Interviewer: Which surface of the target, a Bacillus lipoprotein, does this nanobody cover?

Target: MTRTIWTCLFMLLLATSLCACQSVQQFESKRPSAEEVLALDEQADLFQWGKTVYEANVDWTHQLTVTKDQQLGVIQKTAAKHFHHGTATHLKKGTAIYSVKERNDLLIAELNGQIIIYAAHAEG

Starting nanobody: EVQLVESGGGLVQAGGSLRLSCAASGSISDDDIVGWYRQAPGKQRVVVASIVGEDDTYYSNSVKGRFTISRDNAKNTVYLQMNSLKPEDTAVYYCWLWRPYFDFYWGQGTQVTVSS

Predicted structure:
Amino acid sequence: MTRTIWTCLFMLLLATSLCACQSVQQFESKRPSAEEVLALDEQADLFQWGKTVYEANVDWTHQLTVTKDQQLGVIQKTAAKHFHHGTATHLKKGTAIYSVKERNDLLIAELNGQIIIYAAHAEG
Amino acid sequence: EVQLVESGGGLVQAGGSLRLSCAASGSISDDDIVGWYRQAPGKQRVVVASIVGEDDTYYSNSVKGRFTISRDNAKNTVYLQMNSLKPEDTAVYYCWLWRPYFDFYWGQGTQVTVSS
């Protein structure tokens, strides 16, 4: 009798633990908002493209060779808050944004004949 | 892998309207940028319009105010409503999808011809 009761309690505890683990399955991918990045670095040069934030001056990118690929669109707005697709902290409205041939976690802004490399804030 | 199939192209008189559709074989996520390029004879392919999520849109200056992009996530379909068509809008129109961390996905194109 005591072993049977103890076994049922153990099975019930396992079931509740599995439910808790399934609740942790809502663990979100870490893709910070532009506001979250700016909260840590008010001077960040970034833009939102799609739902992903891209930031300039990331150390590991400055030695890369990158080739401009397809134009995705242009910066729609320069702003310090209320970020949507095409909102940038520093790039001006109309700045062309390109994909990069070599990597899909980078974008290029083209400004005055120079390219600026922006790296995705997508933690994986 | 996503496959994209365009439809709705054709011949139309200047001032007329067409609606292009692009059906995707898989889900279009909120992170995907979907849109339309066009390529006129002898010219480079250029962006026309794009959309992210439900309503974050971009339009090239040549089509702004005349074209409207929209998407229906339940149908995995993107639309381009083209109004006030001009002969200069004559091109092959390509649906495209850009997914972060992956490359582009392209349709085969649909011809739009606008007669004067």
């Amino acid at each position: 009798m005591t072993r049977t009761i103890w076994t049922c309690l153990f099975m019930l505890l396992l079931a509740t633990s599995l439910c808790a683990c399934q609740s942790v399955q809502q663990f979100e991918s870490k893709r910070p908002s532009a506001e979250e990045v700016l909260a840590l670095d008010e001077q960040a040069d970034l833009f939102q493209w799609g739902k992903t934030v891209y930031e300039a001056n990331v150390d590991w990118t400055h030695q890369l060779t990158v080739t401009k690929d397809q134009q995705l669109g242009v910066i729609q707005k320069t702003a310090a808050k209320h970020f949507h697709h095409g909102t940038a902290t520093h790039l001006k409205k109309g700045t062309a944004i390109y994909s990069v041939k070599e990597r899909n976690d980078l974008l290029i802004a083209e400004l005055n004949g120079q390219i600026i490399i922006y790296a995705a804030h997508a933690e994986g | 892998e996503v496959q994209l199939v365009e439809s709705g192209g054709g011949l139309v008189q200047a001032g007329g309207s067409l609606r292009l559709s692009c059906a995707a074989s898989g889900s279009i996520s909120d992170d995907d940028i979907v849109g339309w390029y066009r390529q006129a004879p002898g010219k480079q392919r250029v962006v026309v319009a794009s959309i992210v999520g439900e309503d974050d849109t971009y339009y090239s200056n040549s089509v702004k105010g005349r074209f409207t992009i929209s998407r229906d996530n339940a149908k995995n379909t993107v639309y381009l409503q083209m109004n006030s068509l001009k002969p200069e809008d004559t091109a092959v129109y390509y649906c495209w999808l850009w997914r972060p961390y992956f490359d582009f996905y392209w349709g085969q194109g649909t011809q739009v011809t606008v007669s004067s």

Designer: A patch of strands and loops. The target's strands supply hydrophobic Trp49, Leu72 and Leu107, and its loops supply polar Arg31, Lys51, His85 and Asn104. Numbering is sequential along each chain, not an antibody scheme. All structures and binding effects here are computed, not measured.

Interviewer: The first trial is Y101G, in CDR3. Keep or toss?

Designer: Either; predicted binding is unaffected, so Tyr101 stays. Glycine retains a backbone hydrogen bond to target Asn104 but gives up the contacts with target Asp105, Ala120 and Ala122, apparently at little cost.

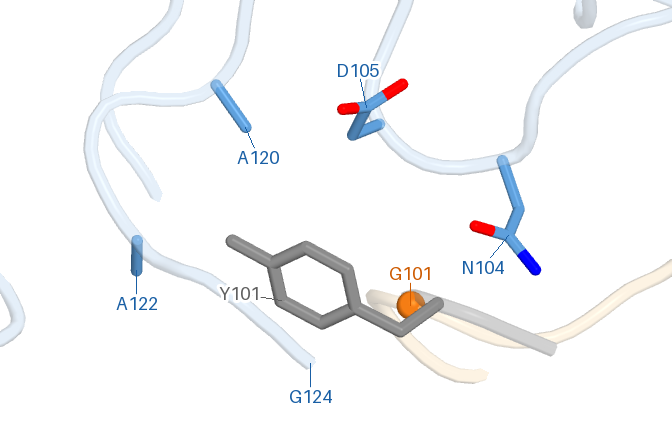
Y101G near target Asn104, Asp105, Ala120 and Ala122, with the old side chain gray, the new orange and the target's residues blue. Here and below, any dashes link polar atoms that lie close in one sampled model; the description keeps to bonds found in a majority of the models.

Interviewer: My colleague thinks V52S, in CDR2, binds more poorly than the running best. True?

Designer: No, it is predicted to bind far more strongly and becomes the running best. Valine lies against target Gly50 and His85, serine against His85 alone. Binder Glu54 now reaches target Lys51, and binder Trp98 reaches target Tyr54. A small polar group may let the surfaces settle together.

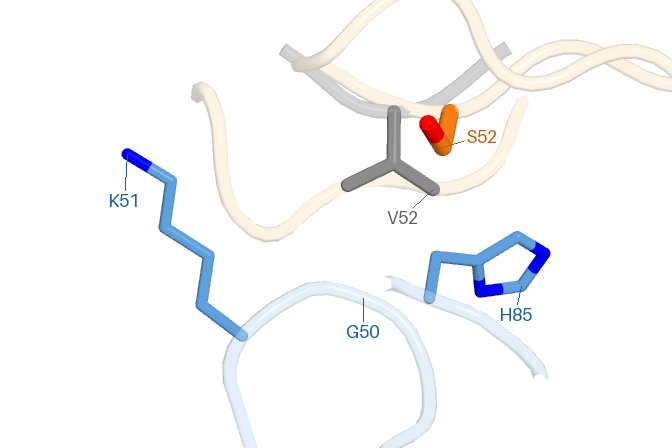
V52S beside target Gly50, Lys51 and His85.

Interviewer: Does D56E bind more tightly or more loosely?

Designer: Neither, by prediction. Both acids rest against target His85, so the extra length seems to add nothing.

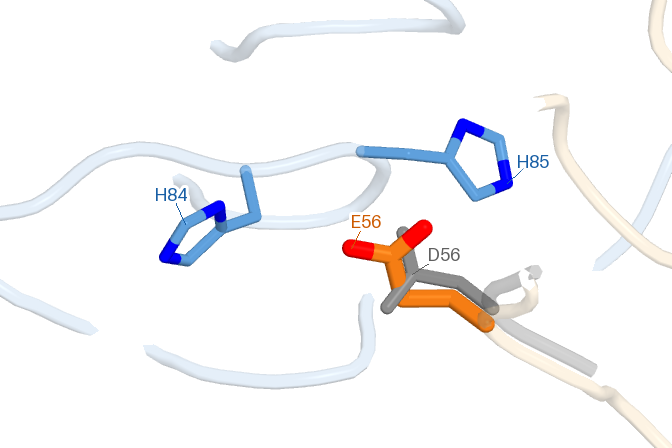
D56E beside target His84 and His85.

Interviewer: What does D30Q, in CDR1, do to affinity?

Designer: Predicted affinity holds steady. In the running best, Asp30 forms a salt bridge with target Lys51. Glutamine merely touches that lysine, suggesting the charge pair matters little.

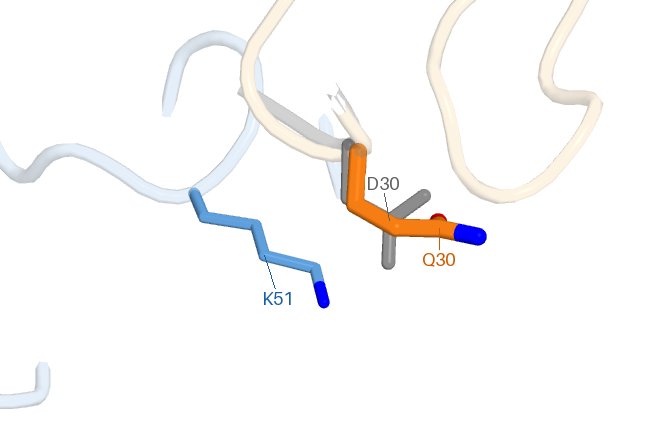
D30Q beside target Lys51.

Interviewer: For my report, what is the expected effect of S52N?

Designer: It is expected to diminish binding greatly. Asparagine only grazes target His85, where serine sits snugly, and binder Ile33 loses that histidine too. The larger amide probably fits poorly.

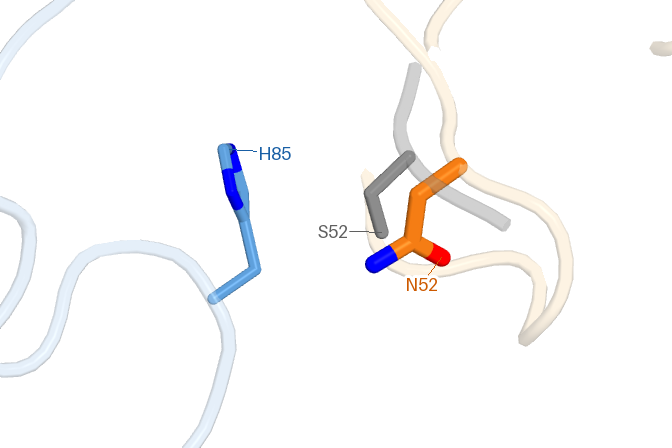
S52N beside target His85.

Interviewer: I33Y, in CDR1: keep or toss?

Designer: Toss; predicted binding is far worse. Isoleucine nestles against target Trp49 and His85. With tyrosine, no reliable binding arrangement emerges, so crowding is only a guess.

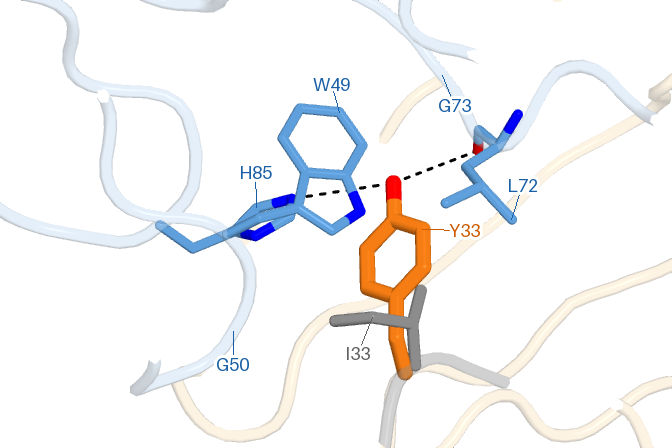
I33Y amid target Trp49, Gly50, Leu72, Gly73 and His85.

Interviewer: Is my colleague right that D30N with S50G binds more poorly?

Designer: No, predicted binding is comparable, and neither is adopted. Asn30 hardly reaches target Lys51, and Gly50 in the binder loses serine's hydrogen bond to the backbone of target Leu72. The salt bridge and that bond both look dispensable.

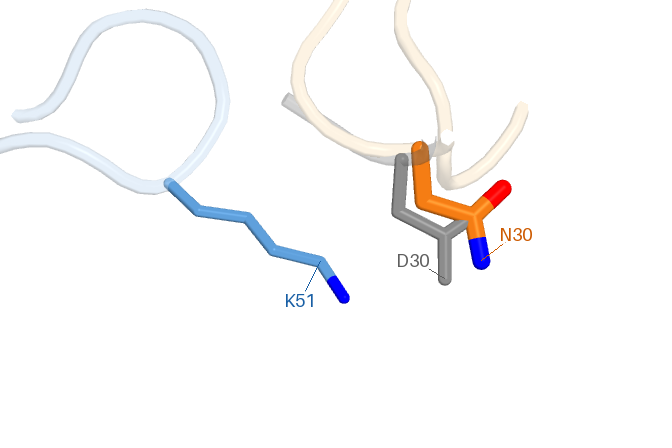
D30N beside target Lys51.

Interviewer: Is I33G tighter or looser than the running best?

Designer: Far looser, the prediction says, and again the binder's placement is uncertain. Glycine has no side chain to lay against target Trp49 and His85, so isoleucine's hydrophobic bulk seems necessary.

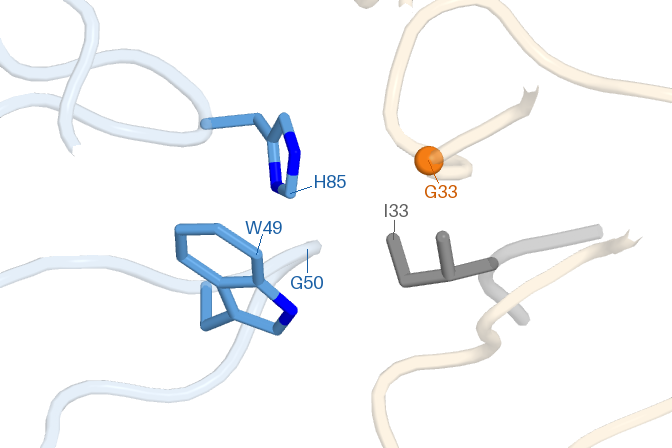
I33G near target Trp49, Gly50 and His85.

Interviewer: What do D30E and W98Y together do to affinity?

Designer: They lower it, as modelled. Glu30 preserves the salt bridge to target Lys51. In CDR3, Trp98 contacts target Trp49, Tyr54, Leu72 and Leu107; tyrosine hydrogen-bonds to Tyr54 but loses Leu107. Binder Tyr101 also loses a backbone hydrogen bond to target Asn104. I suspect the smaller ring, but this trial cannot separate the mutations.

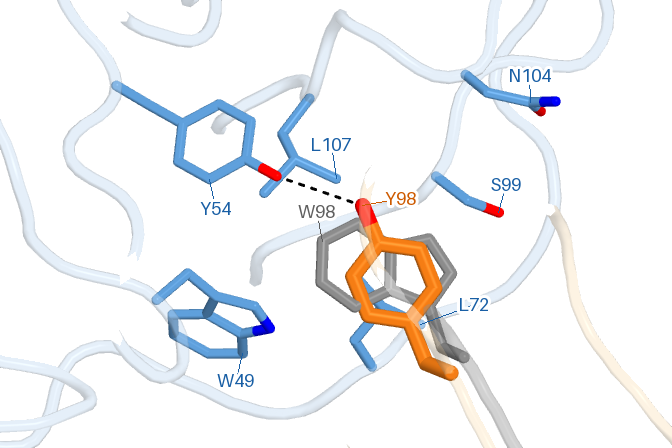
W98Y amid target Trp49, Tyr54, Leu72 and Leu107.

Interviewer: Briefly, what is the expected effect of I33F?

Designer: Diminished binding is expected. Phenylalanine keeps target Trp49 and His85 and adds Gly50, but binder Trp98 loses target Tyr54. With tyrosine and glycine also faring poorly, this spot seems to suit a medium-sized aliphatic side chain.

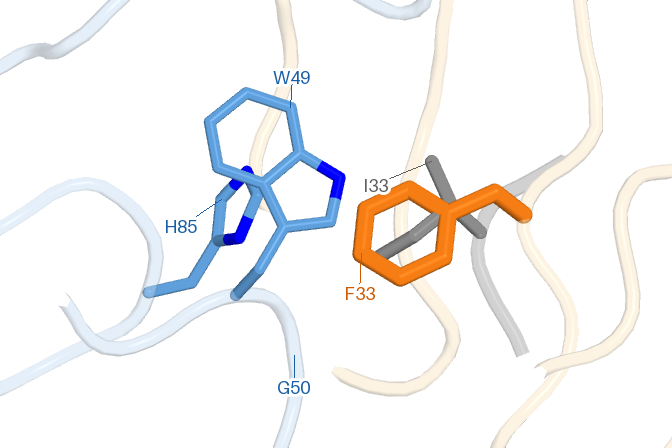
I33F near target Trp49, Gly50 and His85.

Interviewer: Keep or toss S52T?

Designer: Either; predicted binding is about the same, so serine stays. Threonine still meets target His85, though some contacts elsewhere slip, including that of binder Ile33 with the same histidine. Since threonine is shaped like valine, a hydroxyl on a short side chain may matter more than size alone.

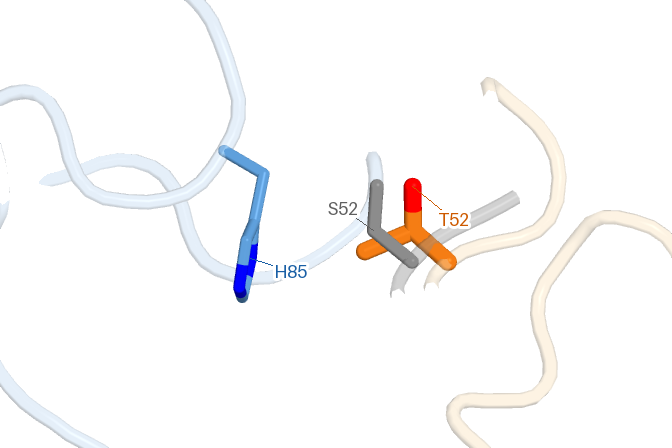
S52T beside target His85.

Interviewer: My colleague suspects D30E alone weakens binding. Does it?

Designer: No, the prediction is comparable, and Asp30 stays. Either acid pairs with target Lys51. That points to W98Y as the source of the earlier loss.

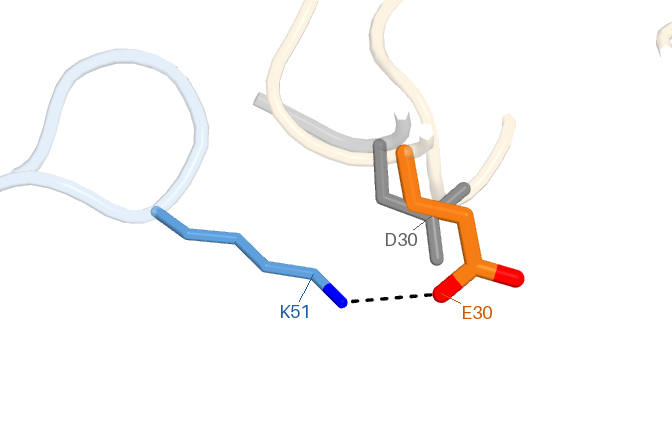
D30E beside target Lys51.

Interviewer: Does E54S, in CDR2, tighten or loosen binding?

Designer: Neither; it is predicted to bind about as well. Glutamate leans on target Lys51, while serine has no lasting contact, so this interaction appears to contribute little.

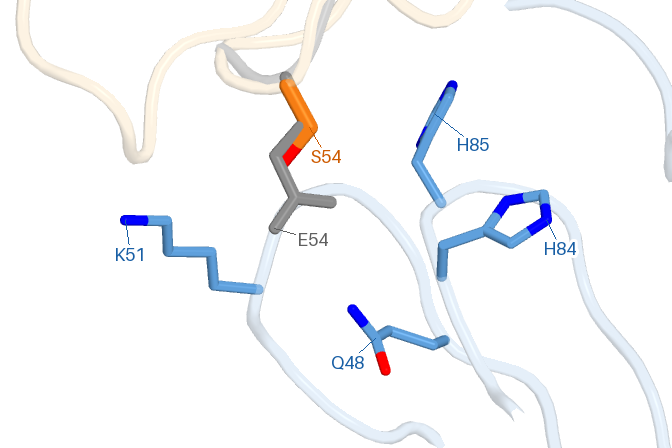
E54S near target Gln48, Lys51, His84 and His85.

Interviewer: What does D103G, in CDR3, do to affinity?

Designer: It raises predicted affinity sharply, giving a new running best. Both residues just brush target Asn104, so the local contacts don't explain it. Elsewhere, binder Asp31 gains hydrogen bonds to target Thr52 and the Lys51 backbone, while binder Trp98 loses target Tyr54. Added flexibility or the removal of a charge may let the loops reseat.

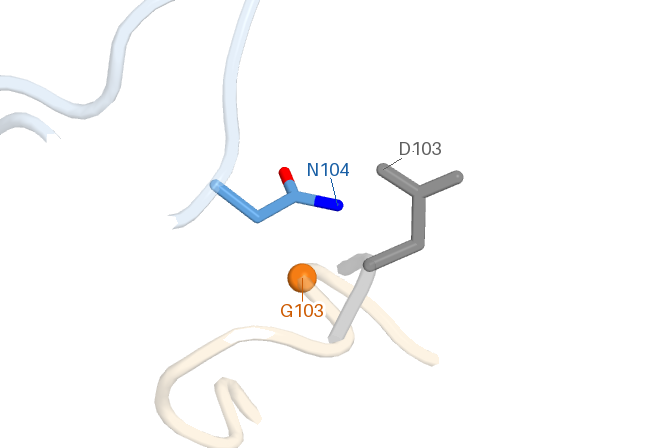
D103G beside target Asn104.

Interviewer: What should my report expect from Y101F with F104L?

Designer: Enhanced binding is expected, and both join the running best. Phe101 loses tyrosine's hydrogen bonds to the backbone of target His121 and Ala122, but holds Asn104, Asp105, Ala120 and Ala122 and adds Thr52. Leu104 keeps target Gln70 while releasing Leu72 and Ser99. Binder Asp31 loses its new hydrogen bonds, and Asp30 its salt bridge. The loop may fit better, but neither mutation can be credited alone.

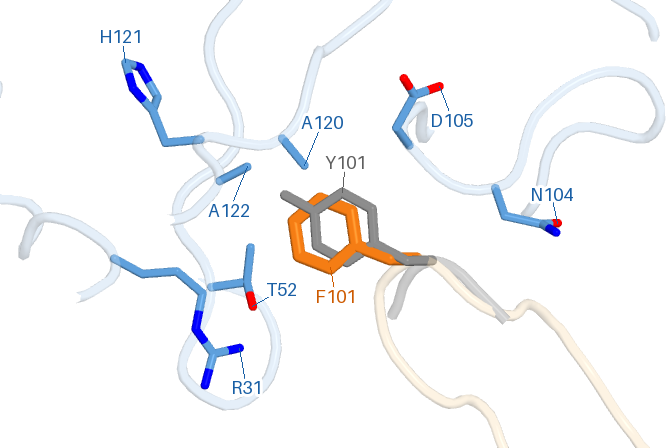
Y101F amid target Thr52, Asn104, Asp105, Ala120, His121 and Ala122.

Interviewer: D31Y with F102Y: keep or toss?

Designer: Either; predicted binding is unchanged, so the running best stands. Tyr31 trades aspartate's salt bridge with target Arg31 for packing against Arg31 and Lys51, perhaps an even exchange. Binder residue 102 bonds to target Asn104 through its backbone with either ring.

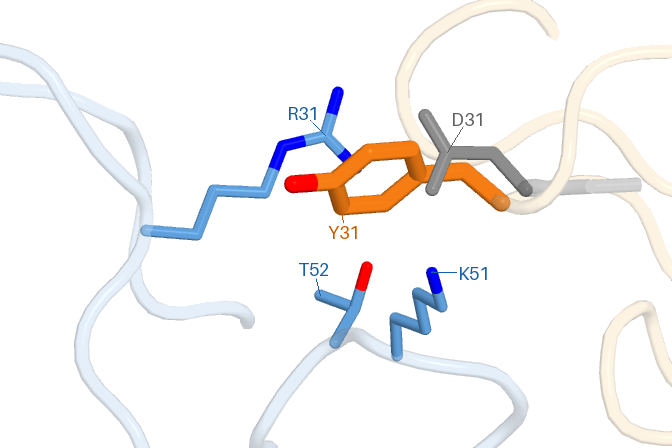
D31Y near target Arg31, Lys51 and Thr52.

Interviewer: Is it true, as my colleague thinks, that W98S binds more poorly?

Designer: Yes, the prediction agrees, so Trp98 stays. Tryptophan covers target Leu72 and Leu107, whereas serine makes no stable contact. Binder Phe101 also loses target Thr52 and its backbone bond with Asn104. As with tyrosine, a smaller side chain probably leaves this hydrophobic patch underfilled.

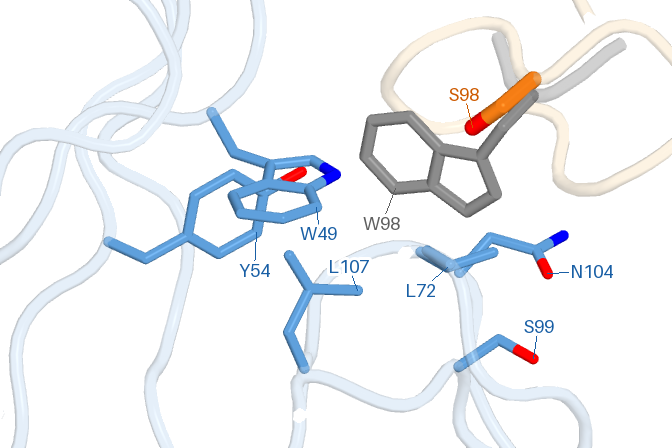
W98S amid target Trp49, Tyr54, Leu72 and Leu107.

Interviewer: Which design is best overall?

Designer: The one carrying V52S, D103G, Y101F and F104L. It is predicted to bind far better than the start, with a confidently modelled interface.

Final nanobody: EVQLVESGGGLVQAGGSLRLSCAASGSISDDDIVGWYRQAPGKQRVVVASISGEDDTYYSNSVKGRFTISRDNAKNTVYLQMNSLKPEDTAVYYCWLWRPFFGLYWGQGTQVTVSS

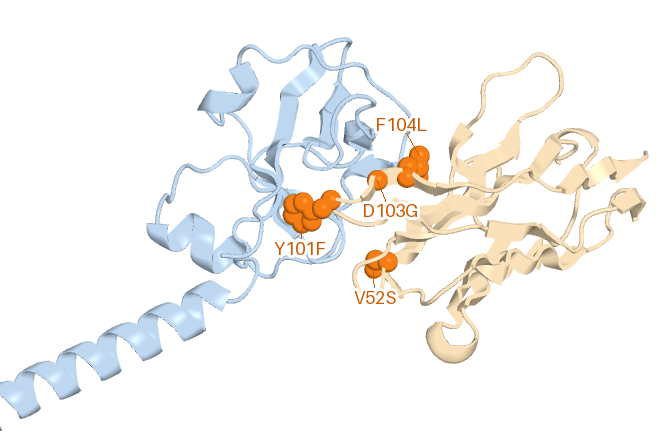
The whole final complex, target pale blue and binder pale orange, with side chains that differ from the start as orange spheres.

Interviewer: What does this target want from a binder?

Designer: The predictions favor hydrophobic anchors of the right size: binder Ile33 against target Trp49 and His85, and binder Trp98 over target Leu72 and Leu107. They favor serine or threonine at binder position 52, beside target His85. In CDR3 they favor Gly103 and the pairing of Phe101 with Leu104, with the loop's backbone bonded to target Asn104. The binder's acidic positions 30, 31, 54 and 56 tolerate the substitutions tried. They disfavor glycine or aromatic rings at binder position 33, valine or asparagine at 52, and smaller replacements for Trp98.